Client: A phenylalanine on a helix offers a broad aromatic face at this site on a putative quinol monooxygenase from Pontibacter. What does a nanobody need in order to fit there?

The target sequence is MLYIIGIIKIQSEAIETLLALFEPLVSATRLEPGCHRYEVHRTTSDPAVFIMMEEFQSEEDFQAHSQSEHFQKFASSIQPLLAEPLQIYITQQIF

The starting nanobody is DVQLVESGGGLVQPGGSLRLSCAASESIPEPNPMAWYRQGPGEQRELVAVILSQGFKIYADSVKGRFTISRDNAKNMVYLLMSNLRPEDTAVYYCNRWLYGPWGQGTQVTVSS

Folding the sequences together gives this model.
Amino acid sequence: MLYIIGIIKIQSEAIETLLALFEPLVSATRLEPGCHRYEVHRTTSDPAVFIMMEEFQSEEDFQAHSQSEHFQKFASSIQPLLAEPLQIYITQQIF
Amino acid sequence: DVQLVESGGGLVQPGGSLRLSCAASESIPEPNPMAWYRQGPGEQRELVAVILSQGFKIYADSVKGRFTISRDNAKNMVYLLMSNLRPEDTAVYYCNRWLYGPWGQGTQVTVSS
């Protein structure tokens, strides 16, 4: 099981655009056979900061996700809207 | 902001090898994924490889087994080791944070006999 935490900071004028882009991404990603968890959380302190909570069966499943049409469409759409570079942590459960 | 400069391109024969370098002006935080992209003549820029935290790597299918991305945080460097080069690998190669712009000038790789 591959556990991923992603942090996205979007330009404040692009928040509504990002919310609209998340829906098709999340819907399609949850249909991927290797996707066990795919959630978007927004921080309570900063409405422009979003946290992705993802679980994939294997590294190959995450690679397939990153190359999927629904991910590529999301990626190209958000690239000009990011306020900061992405932060991505690969984690393992210890408790 | 971090400045990124690509180098190491050149003319190489099919089957040859090159190592591309990406020099950062300052340290790049570990959680920031780093990527190599390429753009061939008349083509759109495409993702080649990504290196995530703790050395997790993603490769385009066309380069798997031939290319290796690596990162040296102590030297503020990202590398792309290209082996068994083919004419279709001819492109300008770009280094950047994954999914983040803007783009540098890149480094030209030409694979030709």

Consultant: That residue is target Phe62, numbering each chain sequentially rather than by an antibody scheme. The binder's CDR2 loop covers it, CDR1 pairs with the target strand around Ile88, and CDR3 lies between target Phe71 and Pro85. All structures and binding effects here are computed estimates that experiments would have to confirm.

Client: In CDR2, Phe56 rests against target Leu2, Glu59, Phe62 and Ile90, and the Lys57 backbone hydrogen-bonds to target Gln63. Is the F56R/K57Q mutant a stronger or weaker binder than the start?

Consultant: Much weaker, by prediction. No reliable pose emerges. Burying a charge in a largely nonpolar patch is a plausible cause, though the two mutations aren't separated.

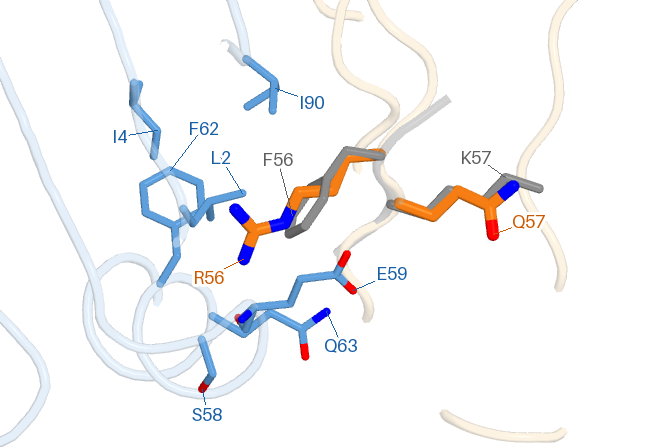
F56R/K57Q is laid onto the earlier pose, with old side chains gray, new ones orange, and target residues, including Phe62 and Ile90, blue. The close-ups each come from a single predicted structure, whose polar contacts are dashed; a bond that most other predictions lack is treated as absent in the text.

Client: Pro31 in CDR1 touches target Gln87 and Tyr89 and pairs backbones with Ile88. Leu99 in CDR3 meets target Ala75 and Leu86. Is binding lower or higher after P31S/L99N?

Consultant: Predicted binding is lower. Ser31 keeps proline's contacts, while Asn99 leaves both nonpolar partners for target Gln79, which makes it the likelier cause.

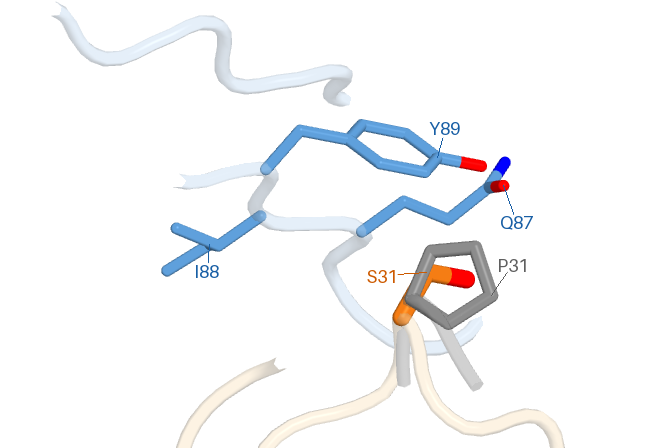
P31S is shown beside target Gln87, Ile88 and Tyr89.

Client: At those same positions, is P31Y/L99Q enhancing, neutral or detrimental?

Consultant: Neutral in the model, so the start stays. Tyr31 preserves the strand contacts, and Gln99 still reaches target Ala75 and Leu86. Glutamine's extra carbon may let it fill space that asparagine cannot.

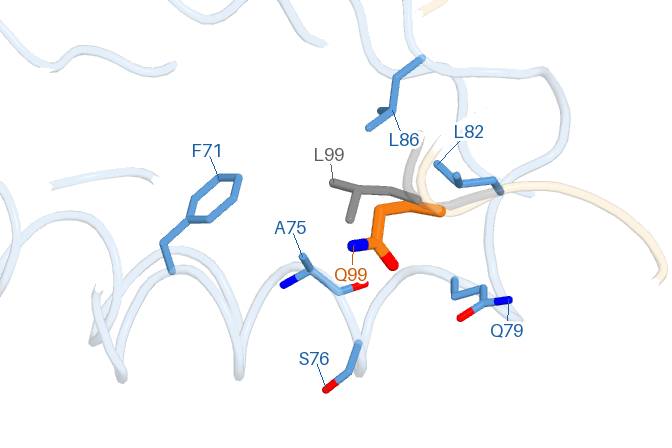
L99Q appears with target Ala75, Gln79 and Leu86.

Client: P31L/Y100R changes that proline along with CDR3's Tyr100, which lies against target Leu82, Glu84 and Pro85. Good or bad news?

Consultant: Bad news: predicted binding suffers. Leu31 holds the strand contacts, but Arg100 retains only target Pro85. Losing the ring's broad surface probably matters, and no salt bridge to target Glu84 appears.

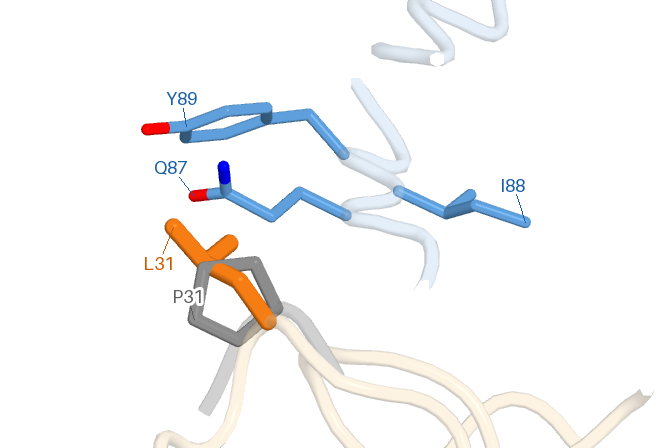
P31L sits alongside target Gln87, Ile88 and Tyr89.

Client: Would L99I/Y100V mature affinity? It replaces the leucine on target Ala75 and Leu86 and the tyrosine on the neighboring target loop.

Consultant: No, it erodes computed affinity. Ile99 adds target Phe71, Ile78 and Gln79, but Val100 reaches only Pro85, and binder Pro33 loses target Leu86. The losses seem to outweigh any gain.

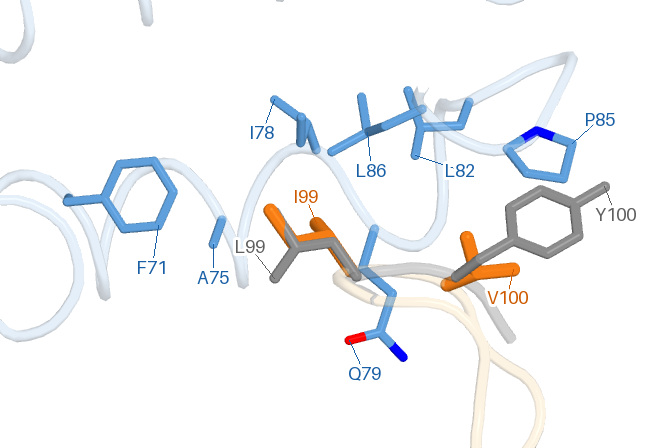
L99I/Y100V is drawn with target Phe71, Ala75, Pro85 and Leu86.

Client: Pro33 in CDR1 nestles against target Leu86 and Ile88. Is the P33W mutant stronger or weaker?

Consultant: It is predicted to be far weaker, with no dependable pose. Tryptophan is probably too large for this spot, and the loop may also miss proline's rigidity.

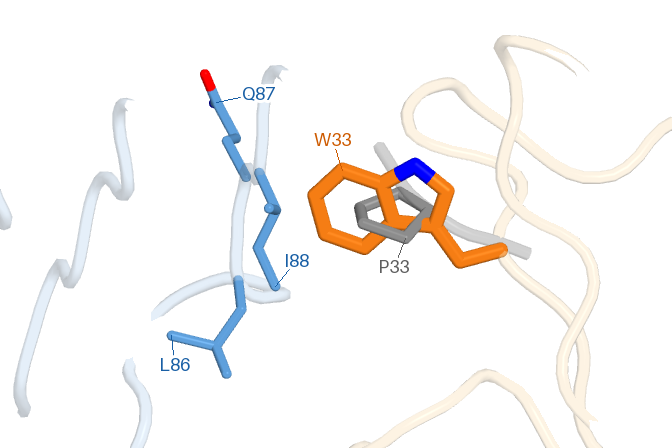
P33W is shown near target Leu86, Gln87 and Ile88.

Client: P31S/G101S alters the strand-pairing proline and CDR3's Gly101, which just grazes target Gln79. Lower or higher binding?

Consultant: Higher, by prediction, making this the best design so far. Ser31 keeps its backbone bond to target Ile88, Ser101 settles against target Gln79, and binder Leu52 gains target Phe62. A small polar side chain plausibly suits the glutamine, but neither mutation can be credited alone.

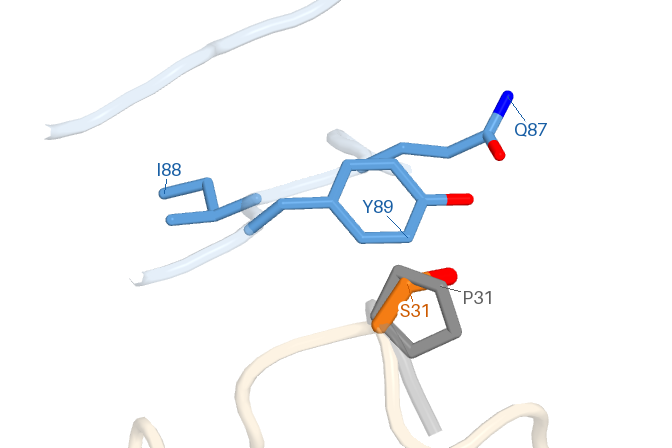
P31S appears against target Gln87, Ile88 and Tyr89.

Client: With both serines carried forward, Phe56 still covers the target's Phe62 patch, and Tyr100 adds a backbone hydrogen bond to target Gln79. How would you classify F56Y/Y100L?

Consultant: Strongly detrimental in the model. Tyr56 bonds to the target Glu59 backbone but loses Leu2. Leu100 gives up target Glu84 and the Gln79 bond, suggesting that greasiness alone doesn't replace a flat ring, though either mutation could contribute.

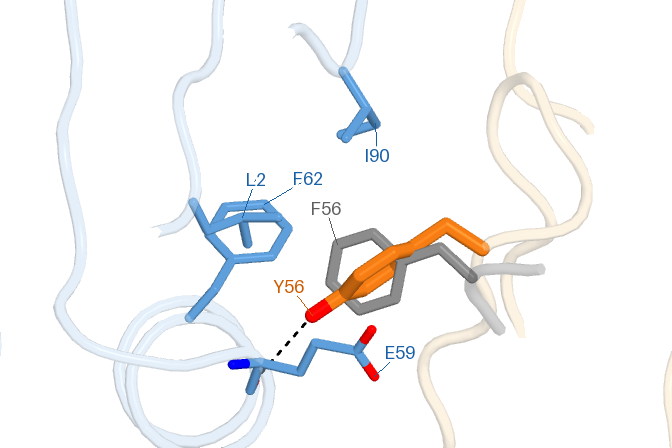
F56Y is drawn among target Leu2, Glu59, Phe62 and Ile90.

Client: F56W/I58W enlarges that phenylalanine and its CDR2 neighbor Ile58, which touches target Phe62 and Gln63. Is that good or bad for binding?

Consultant: Bad, as modelled. Trp56 keeps only target Phe62 and Ile90, and Trp58 shifts to target Gln67. Two bulky rings probably cannot settle where the smaller pair does.

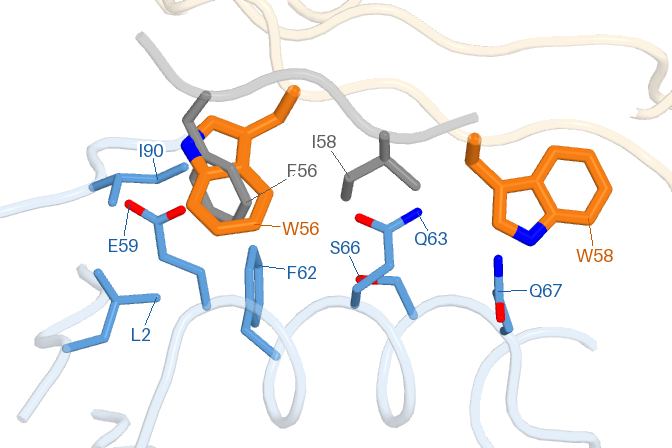
F56W/I58W appears with target Phe62, Gln63, Gln67 and Ile90.

Client: Back in CDR3, Leu99 meets target Ala75 and Leu86, and Tyr100 covers the target loop. Does L99N/Y100W count as affinity maturation?

Consultant: No, predicted affinity drops sharply. Trp100 keeps tyrosine's contacts and adds target Ala83, while Asn99 bonds to the target Ala75 backbone but loses Leu86. Both asparagine mutants lose that leucine, a plausible cost, though the contacts don't explain so large a fall.

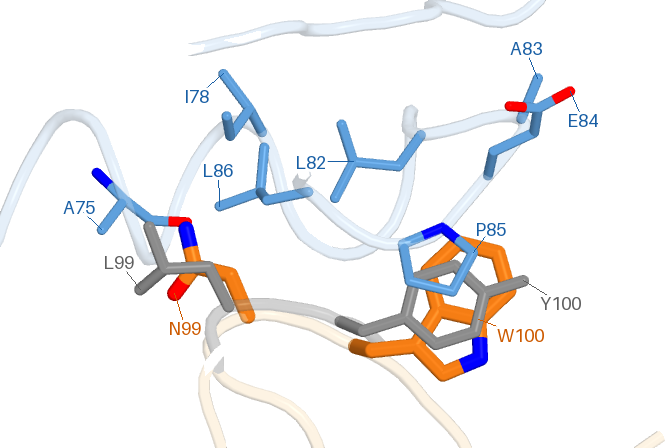
L99N/Y100W is shown by target Ala75, Ala83, Pro85 and Leu86.

Client: In the same binder loop, Arg97 leans on target Pro85, and Ser101 on target Gln79. Is R97E/S101R stronger or weaker than the best design so far?

Consultant: Weaker, the prediction says. Both contacts survive and Arg101 adds target Pro80, but binder Asn32 loses its hydrogen bond to the target Leu86 backbone. The rearranged charges may shift how the loops sit.

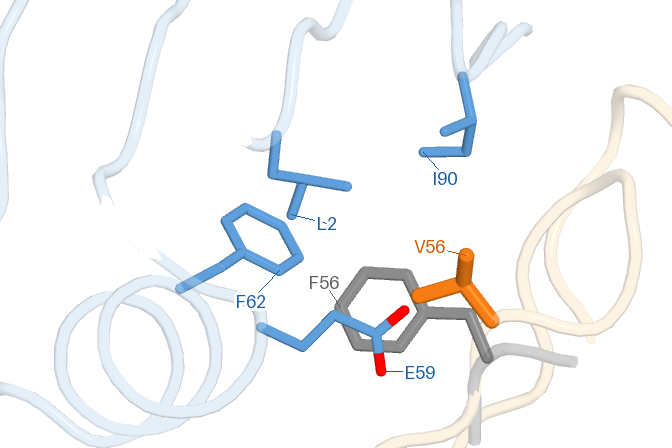
F56V is drawn near target Leu2, Glu59, Phe62 and Ile90.

Client: Before settling that, take the mutant that precedes it, F56V/N96Y. Phe56 has its four target partners, and Asn96 in CDR3 only brushes target Gln79. Is binding lower or higher?

Consultant: Computed binding is lower. Tyr96 hydrogen-bonds to target Gln79, but binder Tyr100 and Ser101 lose their hold on it, and Val56 reaches only target Ile90. Valine looks too small for the patch. Neither this mutant nor R97E/S101R is carried forward.

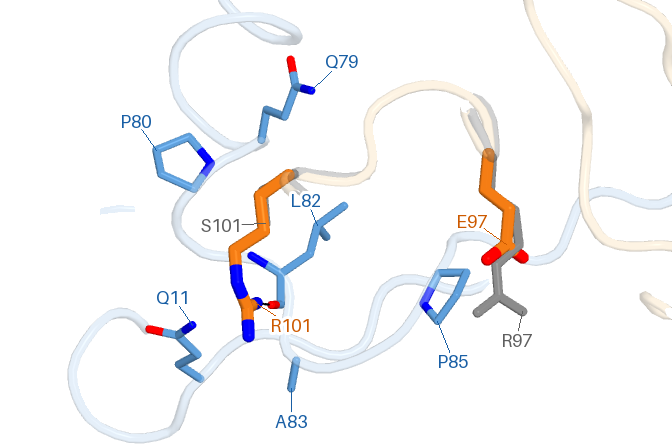
R97E/S101R appears beside target Gln79, Pro80 and Pro85.

Client: Tyr100 touches target Leu82, Glu84 and Pro85 and bonds to Gln79. Is Y100T alone enhancing, neutral or detrimental?

Consultant: Detrimental, by prediction. Thr100 scarcely reaches target Gln79 and Pro85, and the backbone bond disappears. This single mutation isolates the tyrosine's value: its ring probably both covers the target loop and positions the binder's backbone.

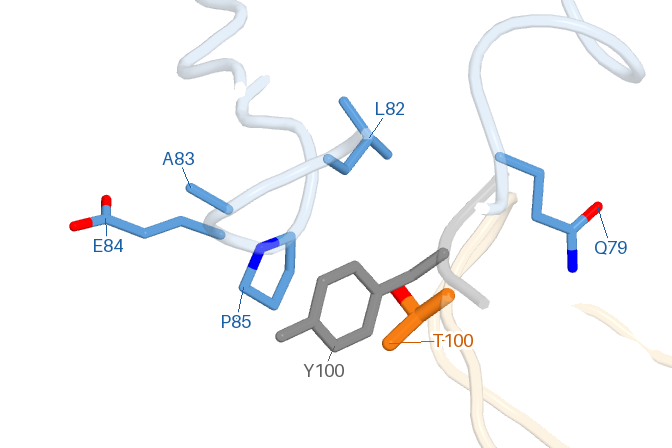
Y100T is shown with target Gln79, Leu82, Glu84 and Pro85.

Client: What about L99I by itself, replacing the leucine on target Ala75 and Leu86? Good or bad news?

Consultant: Good news: predicted binding rises, and this becomes the best design so far. Ile99 keeps both partners and adds target Phe71, Ile78 and Gln79. Branching nearer the backbone apparently fits this hollow better, which points to valine as the liability in L99I/Y100V.

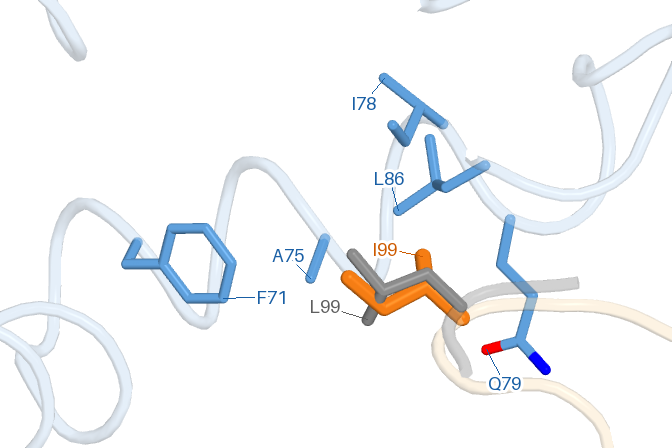
L99I sits among target Phe71, Ala75, Ile78, Gln79 and Leu86.

Client: With Ile99 kept, would F56Y/Y59T mature affinity? Phe56 occupies its usual patch, and the backbone of CDR2's Tyr59 bonds to target Gln67.

Consultant: No, modelled affinity stays flat, so the mutations aren't kept. Tyr56 again trades target Leu2 for a bond to the Glu59 backbone, and the Thr59 backbone bonds to target Gln63. Tyrosine seems tolerable at 56, casting suspicion on the leucine in F56Y/Y100L.

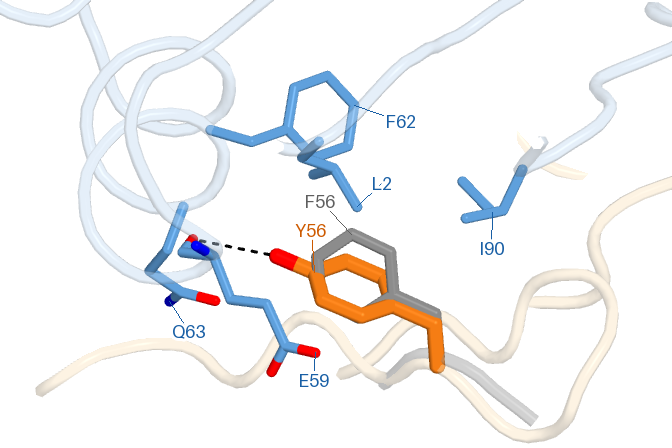
F56Y appears with target Leu2, Glu59, Phe62 and Ile90.

Client: Leu52 in CDR2 now bridges target Phe62 and Ile88. Does L52S give a stronger or weaker binder?

Consultant: A far weaker one is predicted. Ser52 merely skims target Ile90, while binder Phe56 loses target Leu2 and binder Ile58 loses target Phe62. The leucine probably supports the whole hydrophobic cluster.

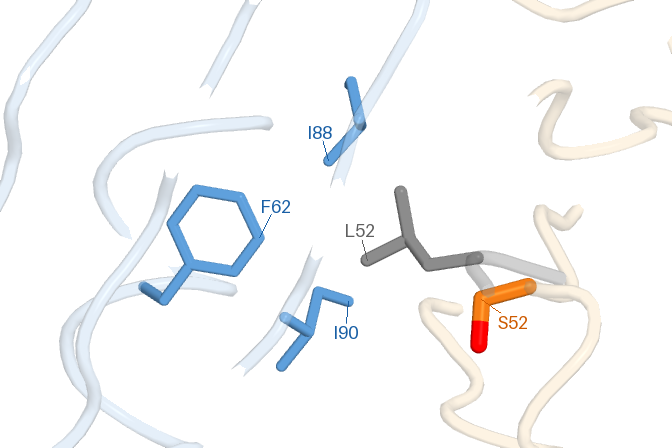
L52S is drawn beside target Phe62, Ile88 and Ile90.

Client: Binder Pro33 now touches only target Ile88. Is binding lower or higher after P33L?

Consultant: Lower in the model. Leu33 still meets target Ile88, but binder Leu52 and Trp98 both lose it. The larger side chain may crowd its neighbors away.

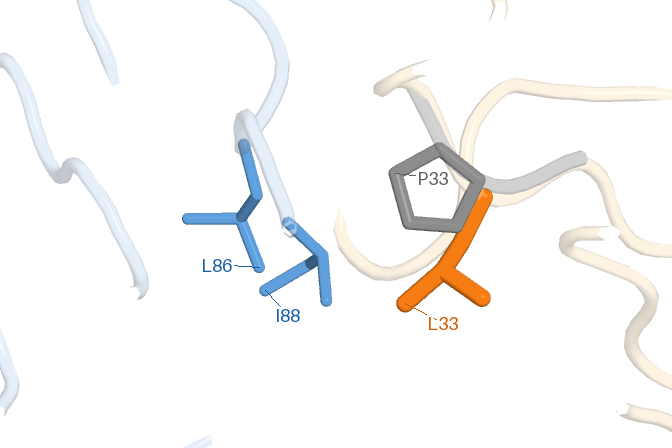
P33L is shown next to target Leu86 and Ile88.

Client: P33V/W98I replaces that proline and CDR3's Trp98, which spans target Ser66, Phe71 and Ile88. How do you classify it?

Consultant: Severely detrimental, by prediction, with no trustworthy pose. Isoleucine probably cannot stretch from helix to strand as tryptophan does, although losing the proline may do much of the damage.

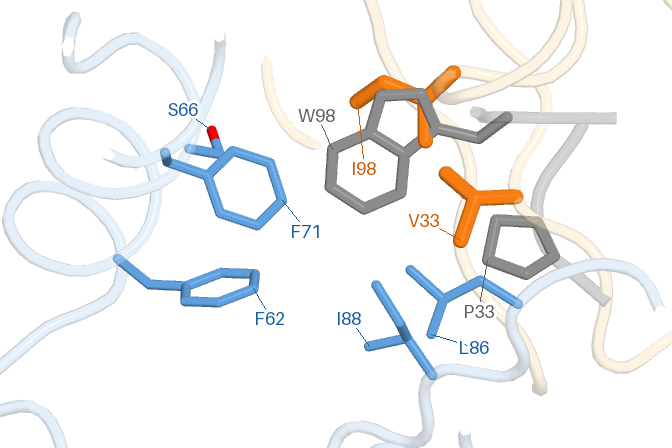
P33V/W98I appears with target Ser66, Phe71, Leu86 and Ile88.

Client: Ser53 in CDR2 now only grazes target Ile88, Tyr89 and Ile90, while Arg97 rests on target Pro85. Is S53N/R97F good or bad news?

Consultant: Good news: computed binding rises, and both mutations stay. Asn53 hardly reaches target Ile90, Phe97 lies on target Pro85, and Ser101 gains a hydrogen bond to the target Gln79 backbone. Aromatic rings often stack well on proline, which may explain the gain, but the two mutations aren't separated.

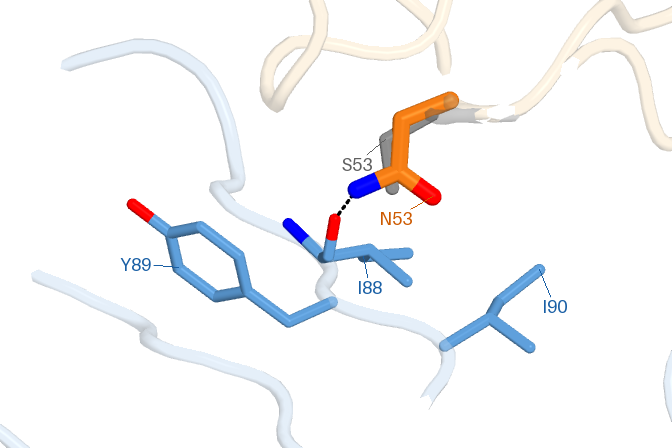
S53N is drawn alongside target Ile88, Tyr89 and Ile90.

Client: Which design is best overall?

Consultant: The one carrying P31S/S53N/R97F/L99I/G101S. It is predicted to bind far better than the start, with a confidently modelled interface.

Its sequence is DVQLVESGGGLVQPGGSLRLSCAASESIPESNPMAWYRQGPGEQRELVAVILNQGFKIYADSVKGRFTISRDNAKNMVYLLMSNLRPEDTAVYYCNFWIYSPWGQGTQVTVSS

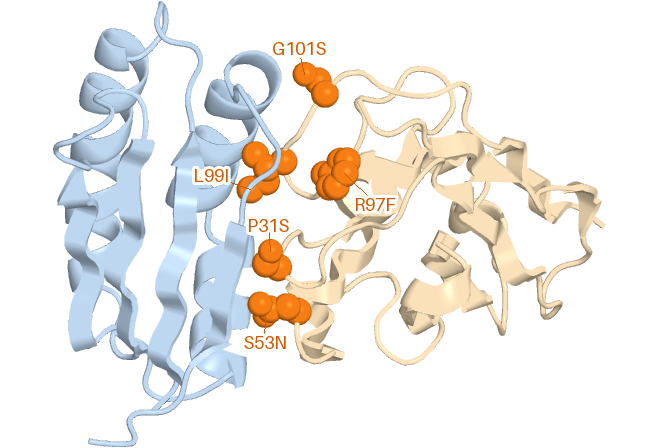
The final complex shows the target in pale blue and the binder in pale orange, with side chains that differ from the start as orange spheres.

Client: So what does this target want from a binder?

Consultant: The predictions favor closely fitted nonpolar side chains, edged by backbone hydrogen bonds. Around target Phe62 and Ile90, that means binder Leu52, Ile58 and a single aromatic ring at 56. Along the target strand, binder position 31 keeps its backbone bond with several side chains, whereas 33 does best as proline.

In CDR3, they favor Trp98 reaching from helix to strand, isoleucine at 99 between target Ala75 and Leu86, and tyrosine at 100 over the target loop. Binder Phe97 and Ser101 also look suitable, though each arrives with another mutation.

They argue against shrinking Leu52 to serine, enlarging Pro33, putting asparagine at 99, crowding CDR2 with tryptophans, or removing the rings at 56 and 100. An added hydrogen bond is not expected to make up for losing that close packing.